# Mutating an antibody Fv against a helix-turn-helix regulator

The binder covers an arginine-rich surface formed by the end of one helix, the loop that follows, the next helix and a separate loop near the N-terminus. This surface belongs to a helix-turn-helix transcriptional regulator from Actinomycetota, and the binder is an antibody Fv.

Target sequence: MNTRVVYEVRRGGDMGAAVAAARRDRGLTQAELAEQLGIDRGYLAAIETGRTNRLIEHLLRALRRLGADVTVTWPAAPSAGASRVDR

Starting design: VH: QVQLQESGPGLVKPSETLSLTCAVSGYPMNSDYLYGWIRQPPGKGLEWIGSIDIKGNTWYNPSLKSRVTISVDTSKNQFSLKLSSVTAADTAVYYCAGLDLDEDGFDNWGQGTLVTVSS VL: QSVLTQPPSVSAAPGQKVTISCSGSSSNIGIFDVSWYQQLPGTAPKLLIYDNNQRPSGIPDRFSGSKSGTSATLGITGLQTGDEADYYCGTHDLGDNAVFGGGTKLEIK

Here is the predicted structure of the unmutated complex.
């Protein structure tokens, strides 16, 4: 039985916060995730800090006006007692 | 009751840096807004210079990007503009404004400050 | 050289109506919502319309907006001498730029 984290998204920056939380749950540093995605580490850091764009904000606003809830979900951390620090 | 007010020198010499501050009052700066700079040369239209969020992420007009720095200080409820290497073409009224991310519109503007670039 | 094209001027008599066009492209108005700004002589711009057709509190319903395809239109009915101003459309583009039209001067004759 897999417990899932559910993260509510209201603004585009919440998408990036969800990335950071999911990354930490997997024990990955920003450098490690950026390498796996083939992107610049600084770009990932900006996303996780809440950098957004007009298209994402526009889509989220449209969904809210339609009464939709937007969430990101992922499997809970394998080591619930272990602490991870963003490096 | 959010109010924005520009401050800074009204006269800047060519090749120097134009430096302005926008003070936000009536409400703390927050993540529902981007805080922007827009200028208007005398008798001309509006030109967006750039914007900043409360976490320091910036967006710059590509035509100005090499000369523009926008900064934020949330503890002072202020954000700022620096435009380097100015020429007479940078003479304009400079406005600060708040872009409401829910409305996607600049719903609050400072009164504007004229900056003249002259020897 | 504004990204969004507006007529340089329009004119009408008090009590009449006028429309102001704003022409963009598939990478700006075709995707993103349009705002309109009123700039009275000697003052800062003021948000008049957001989300293509919504009025902020305090804006009378004789101001209206619409959007079709890559173009937007501001409508003003019951023209008053106090409506004499410059009007700008604005939106965003796929590069995350805020973009404005060149402005339209409304003259009340």
């Amino acid at each position: 039985m897999n417990t899932r984290v559910v993260y509510e998204v209201r603004r585009g920056g919440d998408m990036g916060a969800a990335v950071a939380a999911a990354r930490r749950d997997r024990g990955l540093t920003q450098a490690e995730l950026a390498e796996q995605l083939g992107i610049d580490r600084g770009y990932l850091a900006a996303i996780e800090t809440g950098r957004t764009n007009r298209l994402i904000e526009h889509l989220l606003r449209a969904l809210r006006r339609l009464g939709a809830d937007v969430t990101v979900t992922w499997p809970a951390a394998p080591s619930a007692g272990a602490s991870r620090v963003d490096r | 009751q959010v109010q924005l007010q520009e401050s800074g020198p009204g006269l800047v010499k060519p090749s120097e840096t134009l430096s302005l501050t926008c003070a936000v009052s009536g409400y703390p700066m927050n993540s529902d807004y981007l805080y922007g700079w827009i200028r208007q040369p005398p008798g001309k239209g509006l030109e967006w210079i750039g914007s900043i969020d409360i976490k320091g992420n910036t967006w710059y007009n590509p035509s100005l990007k090499s000369r523009v720095t926008i900064s934020v200080d949330t503890s002072k409820n202020q954000f700022s503009l620096k435009l380097s290497s100015v020429t007479a073409a940078d003479t304009a009224v400079y406005y600060c404004a708040g872009l409401d991310l829910d409305e996607d519109g600049f719903d609050n503007w400072g009164q504007g400050t004229l900056v003249t670039v002259s020897s | 050289q504004s990204v969004l094209t507006q007529p340089p001027s329009v004119s009408a008599a008090p009590g009449q109506k006028v429309t102001i066009s704003c022409s963009g492209s598939s990478s700006n108005i075709g995707i993103f919502d349009v705002s309109w700004y009123q700039q009275l002589p000697g003052t800062a711009p003021k948000l008049l319309i957001y989300d293509n057709n919504q009025r902020p509190s305090g804006i009378p319903d004789r101001f209206s907006g619409s959007k079709s395809g890559t173009s937007a239109t501001l409508g003003i009915t019951g023209l008053q001498t106090g409506d004499e101003a410059d009007y700008y459309c604005g939106t965003h583009d796929l590069g995350d730029n805020a973009v404005f039209g060149g402005g339209t001067k409304l003259e009340i004759k």

All structures here are computed, and each outcome reflects a predicted assessment of the interface, not a measured affinity. Binder residues carry H: for the heavy chain or L: for the light chain, and unprefixed residues belong to the target. Numbering is sequential along each chain and follows no antibody scheme. Each candidate is built on the incumbent, the best design so far, and compared with it.

## CDR-H2 and the loop from G50 to N53

The first candidate carries H:N57→R, replacing a CDR-H2 asparagine that rests against R51. There is reason to expect that this mutation weakens binding. The complex cannot be modelled reliably, so no new contacts can be assigned, but an arginine beside R51 would plausibly suffer charge repulsion.

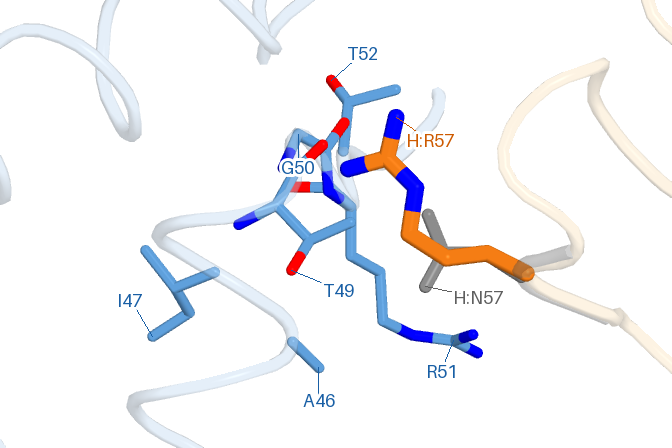
H:N57→R, overlaid on the earlier pose near T49, G50 and R51, with the old side chain gray, the new one orange and target residues blue. In every panel, a dashed line is a polar contact in that particular model; the discussion ignores those that don't recur across predictions.

The next candidate combines H:L101→E, L:F32→I and L:D96→N. H:L101 grazes R54 and R61, L:F32 lies against R54, L55 and H58, and L:D96 touches N53 while hydrogen-bonding to the R54 backbone. This variant is predicted to bind less tightly than the incumbent. Its placement is uncertain. Losing the aromatic ring or the aspartate's charge could be responsible, but the effects cannot be separated.

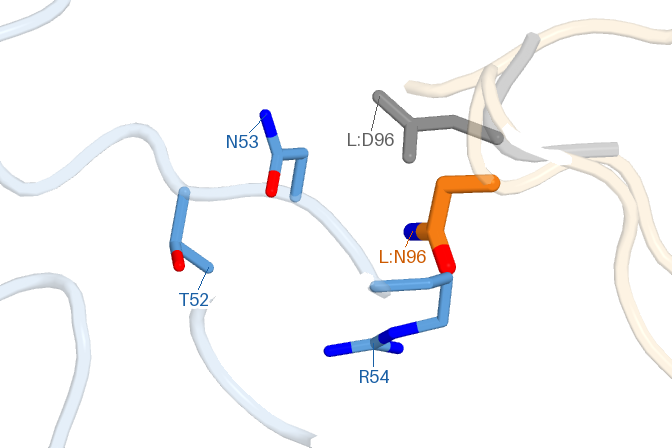
L:D96→N, overlaid on the earlier pose beside T52, N53 and R54.

H:K55→E and H:T58→I both alter CDR-H2. The lysine leans on T49 and hydrogen-bonds to its backbone, while the backbone of H:T58 bonds to R51. The predicted affinity of the pair trails that of the incumbent. No dependable pose emerges. Glutamate cannot donate a hydrogen bond as lysine does, which may matter, although the isoleucine could also disturb the loop.

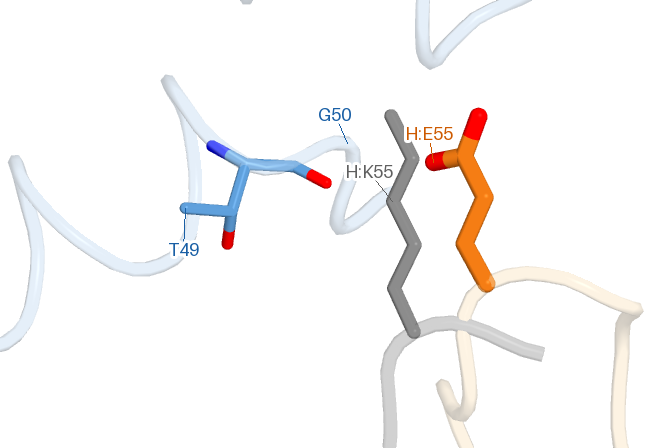
H:K55→E near T49 and G50.

H:N57→F puts an aromatic ring in place of the asparagine that touches R51. There is reason to expect stronger binding, and the candidate becomes the incumbent. The ring spreads across A46, T49, G50 and R51, probably finding an uncharged ledge where helix turns into loop. L:D96 gains packing against R54, while H:K55 and H:W59 lose theirs against T49 and R51, respectively.

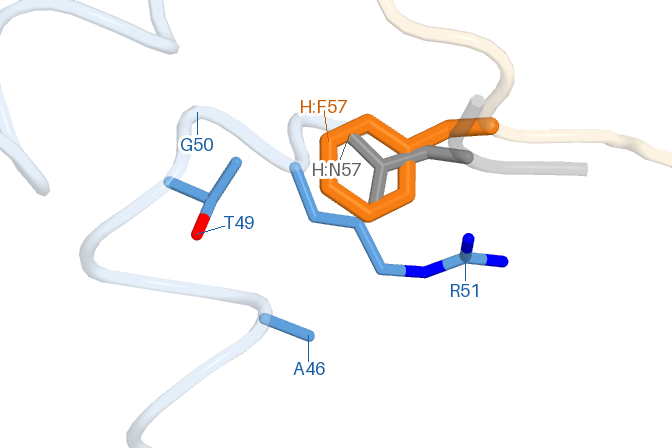
H:N57→F with A46, T49, G50 and R51.

## The loops surrounding R54

H:L34→E, H:L99→I and L:L94→P replace leucines in different CDRs. H:L34 sits against R54, H:L99 only brushes it, and L:L94 brushes L55. The variant is predicted to bind less tightly than the incumbent. H:E34 and H:D104 form salt bridges with R54, and L:H92 gains a hydrogen bond to it, while H:I99 remains marginal. However, L:P94 makes no lasting contact, L:F32 comes away from L55 and H58, and H:W59 leaves T52. The lost packing may outweigh the new polar contacts.

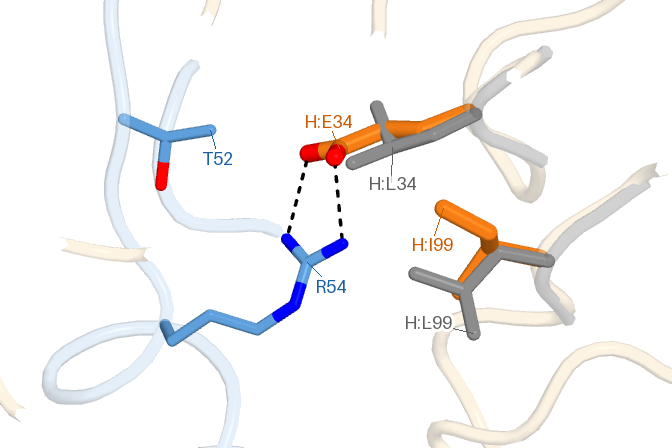
H:L34→E and H:L99→I near T52 and R54.

Another candidate joins H:D53→N, L:H92→T and L:D96→N. H:D53 has no persistent target contact, L:H92 touches R54, and L:D96 lies along N53 and R54, bonding to the latter's backbone. Its predicted affinity falls far below the incumbent's. The binder has no well-defined position. Removing negative charges opposite a basic surface is a possible cause, but no mutation is tested alone.

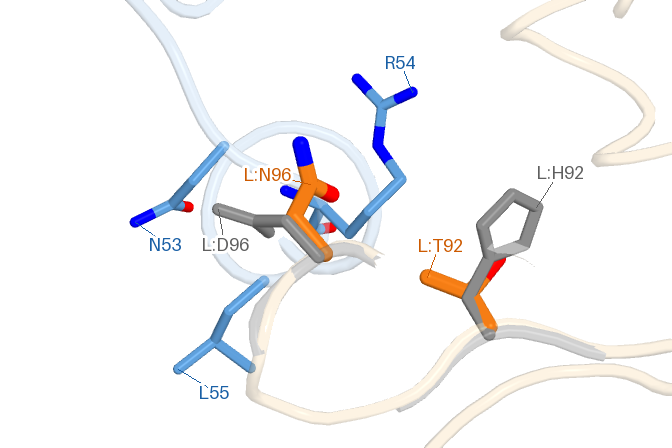
L:H92→T and L:D96→N, overlaid on the earlier pose beside N53, R54 and L55.

H:F57→M, L:F32→W and L:H92→Y change the rings that meet, respectively, the ledge from A46 to R51, the patch of R54, L55 and H58, and R54 itself. There is reason to expect much weaker binding. Without a reliable model, the cause is conjecture: methionine lacks a flat face for the ledge, and the larger light-chain rings may crowd R54.

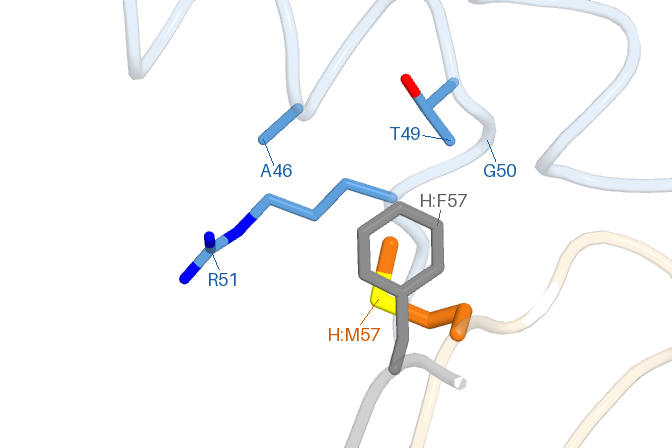
H:F57→M near A46, T49, G50 and R51.

## CDR-H1 and the other edges of the site

H:S31→V replaces a CDR-H1 serine in glancing contact with R10 and R11. This variant is predicted to bind more tightly and takes over as the incumbent. Valine itself only skims R11, so its own contacts do not explain the gain. Elsewhere, H:K55 shows a hydrogen bond to the T49 backbone and H:D104 a salt bridge with R54, suggesting an indirect change in how the Fv sits.

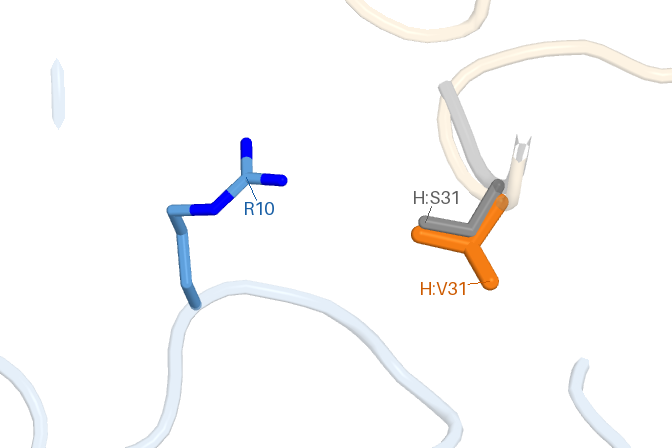
H:S31→V near R10.

H:P28→I comes together with H:W59→E. The proline makes no sustained target contact, and the tryptophan rests on T52. The pair's predicted affinity exceeds that of the incumbent, and both mutations are carried forward. H:I28 likewise has no lasting contact, whereas H:E59 forms a salt bridge with R51. That charge pairing is the more visible explanation, though an effect of removing the proline from CDR-H1 cannot be excluded.

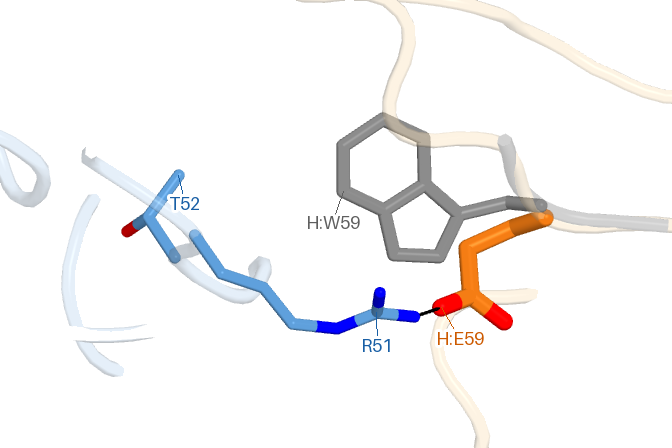
H:W59→E with R51 and T52.

L:F32→Y adds a hydroxyl to the CDR-L1 ring that covers R54, L55 and H58. There is reason to expect that it weakens binding. Tyrosine still meets R54 and H58 but loses L55. The polar tip probably shifts the ring away from the leucine, a nonpolar partner well suited to phenylalanine.

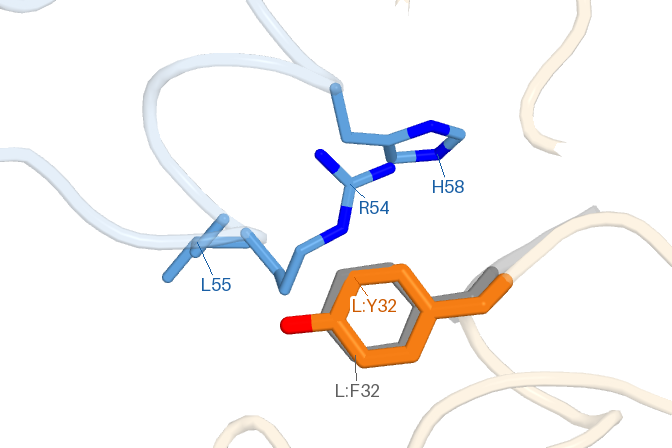
L:F32→Y with R54, L55 and H58.

H:D32→W replaces an aspartate that forms salt bridges with R10 and R11 and also lies against R11. The variant is predicted to bind far less tightly than the incumbent. Tryptophan contacts R10, R11 and R64, but the aspartate's salt bridges disappear, as does the one between H:D102 and R11. These arginines appear to need a countercharge more than a broad ring.

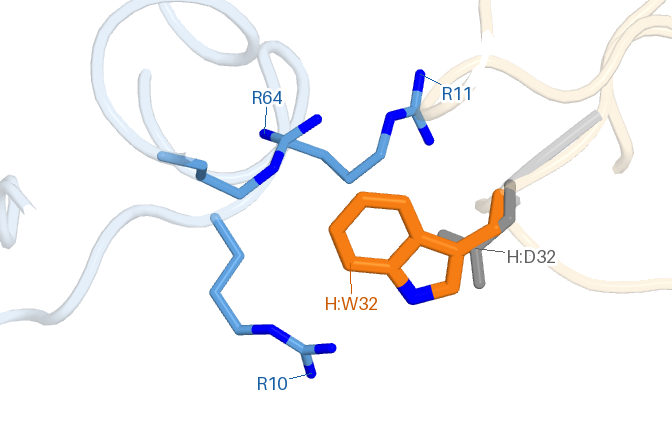
H:D32→W with R10, R11 and R64.

## The helix from R54 to R65

The next candidate carries H:L99→W, H:E103→I and L:H92→T. In CDR-H3, H:L99 grazes R54 and H:E103 grazes R61, while L:H92 in CDR-L3 lies against R54. The computed affinity surpasses the incumbent's, so all three mutations are kept. The new CDR-H3 side chains remain peripheral, but L:T92 hydrogen-bonds to R54 while preserving the packing, and the H:L101 backbone gains a bond to R61. A small hydroxyl-bearing residue may suit R54, yet the credit is shared, and the same threonine appeared earlier in a combination that fared much worse.

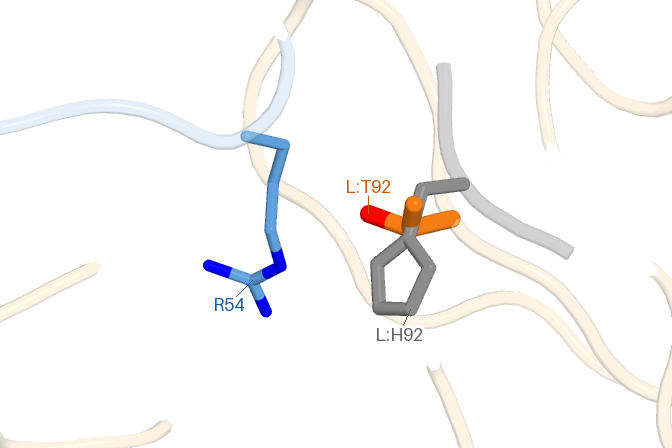
L:H92→T beside R54.

H:L34→F, H:F57→Y and L:F32→L alter nonpolar contacts across the site. H:L34 touches R54, H:F57 covers the ledge, and L:F32 spans R54, L55 and H58. There is reason to expect a large loss of affinity. The model settles on no trustworthy arrangement. Each change preserves much of the nonpolar character, so shape may matter at one or more of these positions.

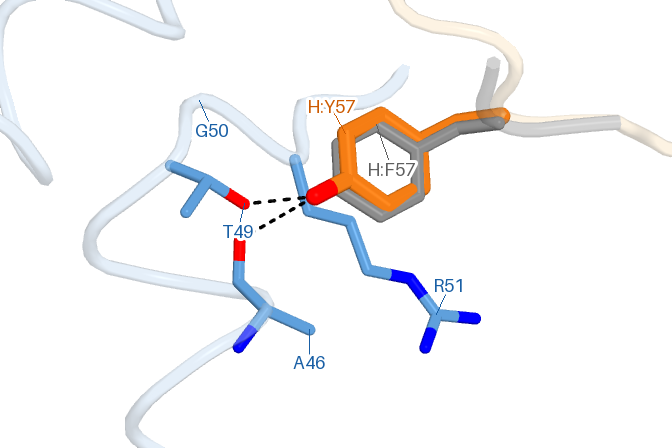
H:F57→Y near A46, T49, G50 and R51.

H:L34→D, L:D33→Y and L:D96→Q redistribute negative charge. H:L34 rests against R54, L:D33 forms a salt bridge with R61, and L:D96 contacts N53 and R54, including the R54 backbone. This variant is predicted to bind much less tightly than the incumbent. Its contacts cannot be read with confidence. Tyrosine cannot maintain the salt bridge to R61, and an aspartate at H:34 may be poor compensation for those removed from the light chain.

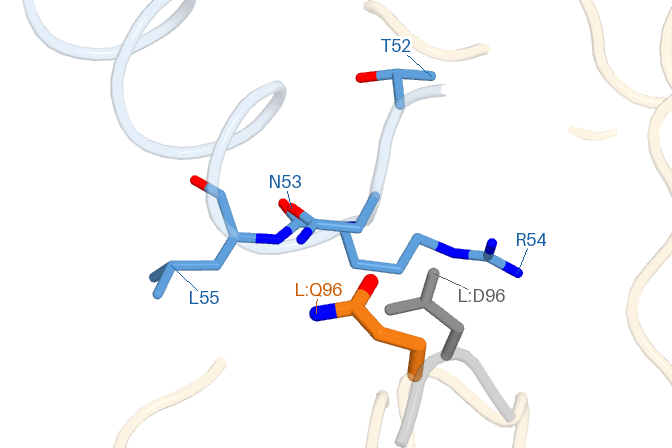
L:D96→Q, overlaid on the earlier pose beside T52, N53, R54 and L55.

L:D51→W and L:T92→Y introduce large aromatic side chains. L:D51, in CDR-L2, forms a salt bridge with R65, and L:T92 both touches and hydrogen-bonds to R54. The predicted affinity lags far behind that of the incumbent. No credible pose is found. Loss of the charge facing R65 and crowding at R54 are both plausible causes.

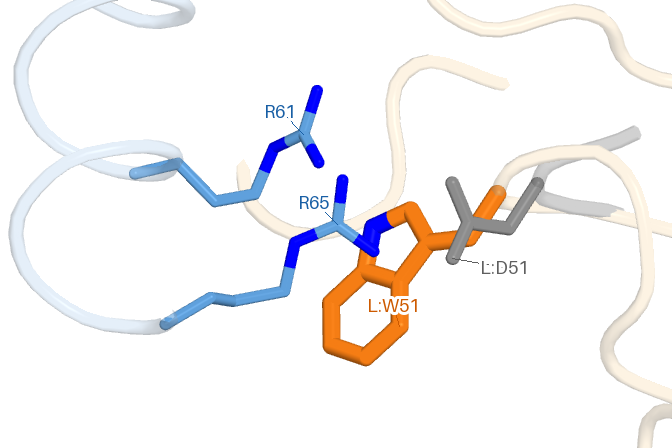
L:D51→W near R61 and R65.

L:D51→Y changes only the aspartate paired with R65. There is reason to expect that it makes binding much weaker. Tyrosine lies against R61 and R65 and hydrogen-bonds to R61, but the salt bridge is gone. So are the H:L34 contact with R54 and the backbone hydrogen bonds from H:D102 to R65 and from L:I31 to H58. The bulky neutral ring apparently unsettles the fit along the helix.

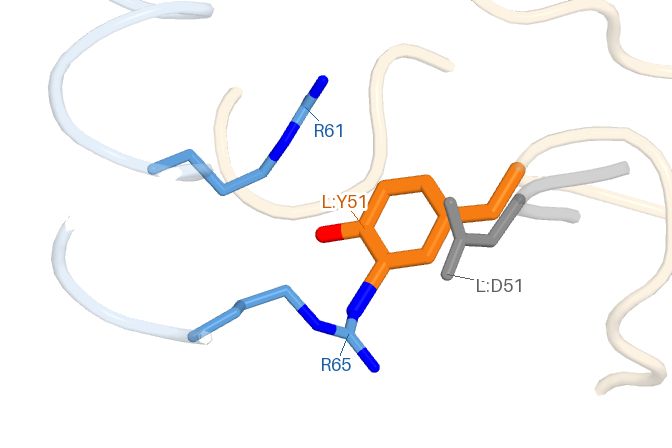
L:D51→Y with R61 and R65.

## The interface as a whole

The best design is the incumbent carrying H:P28→I, H:S31→V, H:N57→F, H:W59→E, H:L99→W, H:E103→I and L:H92→T. It is predicted to bind far more tightly than the starting design, and its interface is modelled with confidence.

Final design: VH: QVQLQESGPGLVKPSETLSLTCAVSGYIMNVDYLYGWIRQPPGKGLEWIGSIDIKGFTEYNPSLKSRVTISVDTSKNQFSLKLSSVTAADTAVYYCAGWDLDIDGFDNWGQGTLVTVSS VL: QSVLTQPPSVSAAPGQKVTISCSGSSSNIGIFDVSWYQQLPGTAPKLLIYDNNQRPSGIPDRFSGSKSGTSATLGITGLQTGDEADYYCGTTDLGDNAVFGGGTKLEIK

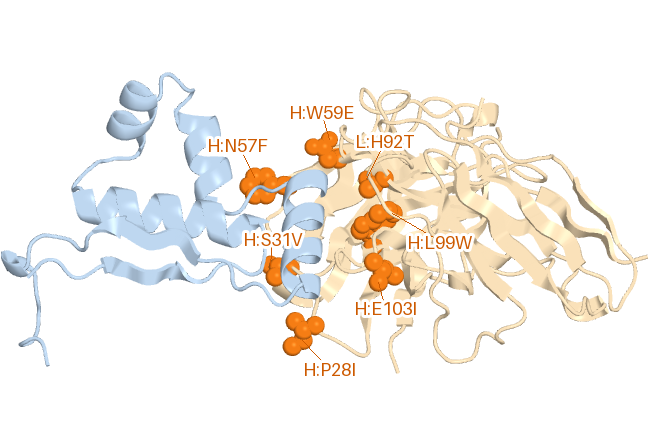
The final complex, with the target pale blue, the binder pale orange and side chains that differ from the start as orange spheres.

The predictions favor acidic side chains opposite the target's arginines. H:D32 pairs with R10 and R11, H:E59 with R51, H:D102 with R11 and R64, H:D104 and L:D33 with R61, and L:D51 with R65. Single mutations support H:D32 and L:D51 most directly, since an aromatic replacement at either is predicted to be very costly despite its new contacts.

Between these charges, the predictions favor phenylalanine at H:57, over the ledge from A46 to R51, and at L:32, over R54, L55 and H58. Valine is preferred to serine at H:31, probably for indirect reasons. Around R54, the favored design has leucine at H:34, a small hydrogen-bonding threonine at L:92 and aspartate at L:96, although these positions are tested only in combinations.

The predictions argue against arginine at H:57, a hydroxyl on the L:32 ring and trading established salt bridges for aromatic bulk. They also give no support to adding acidic residues indiscriminately: the favored ones meet an arginine while the neighbouring nonpolar contacts stay in place.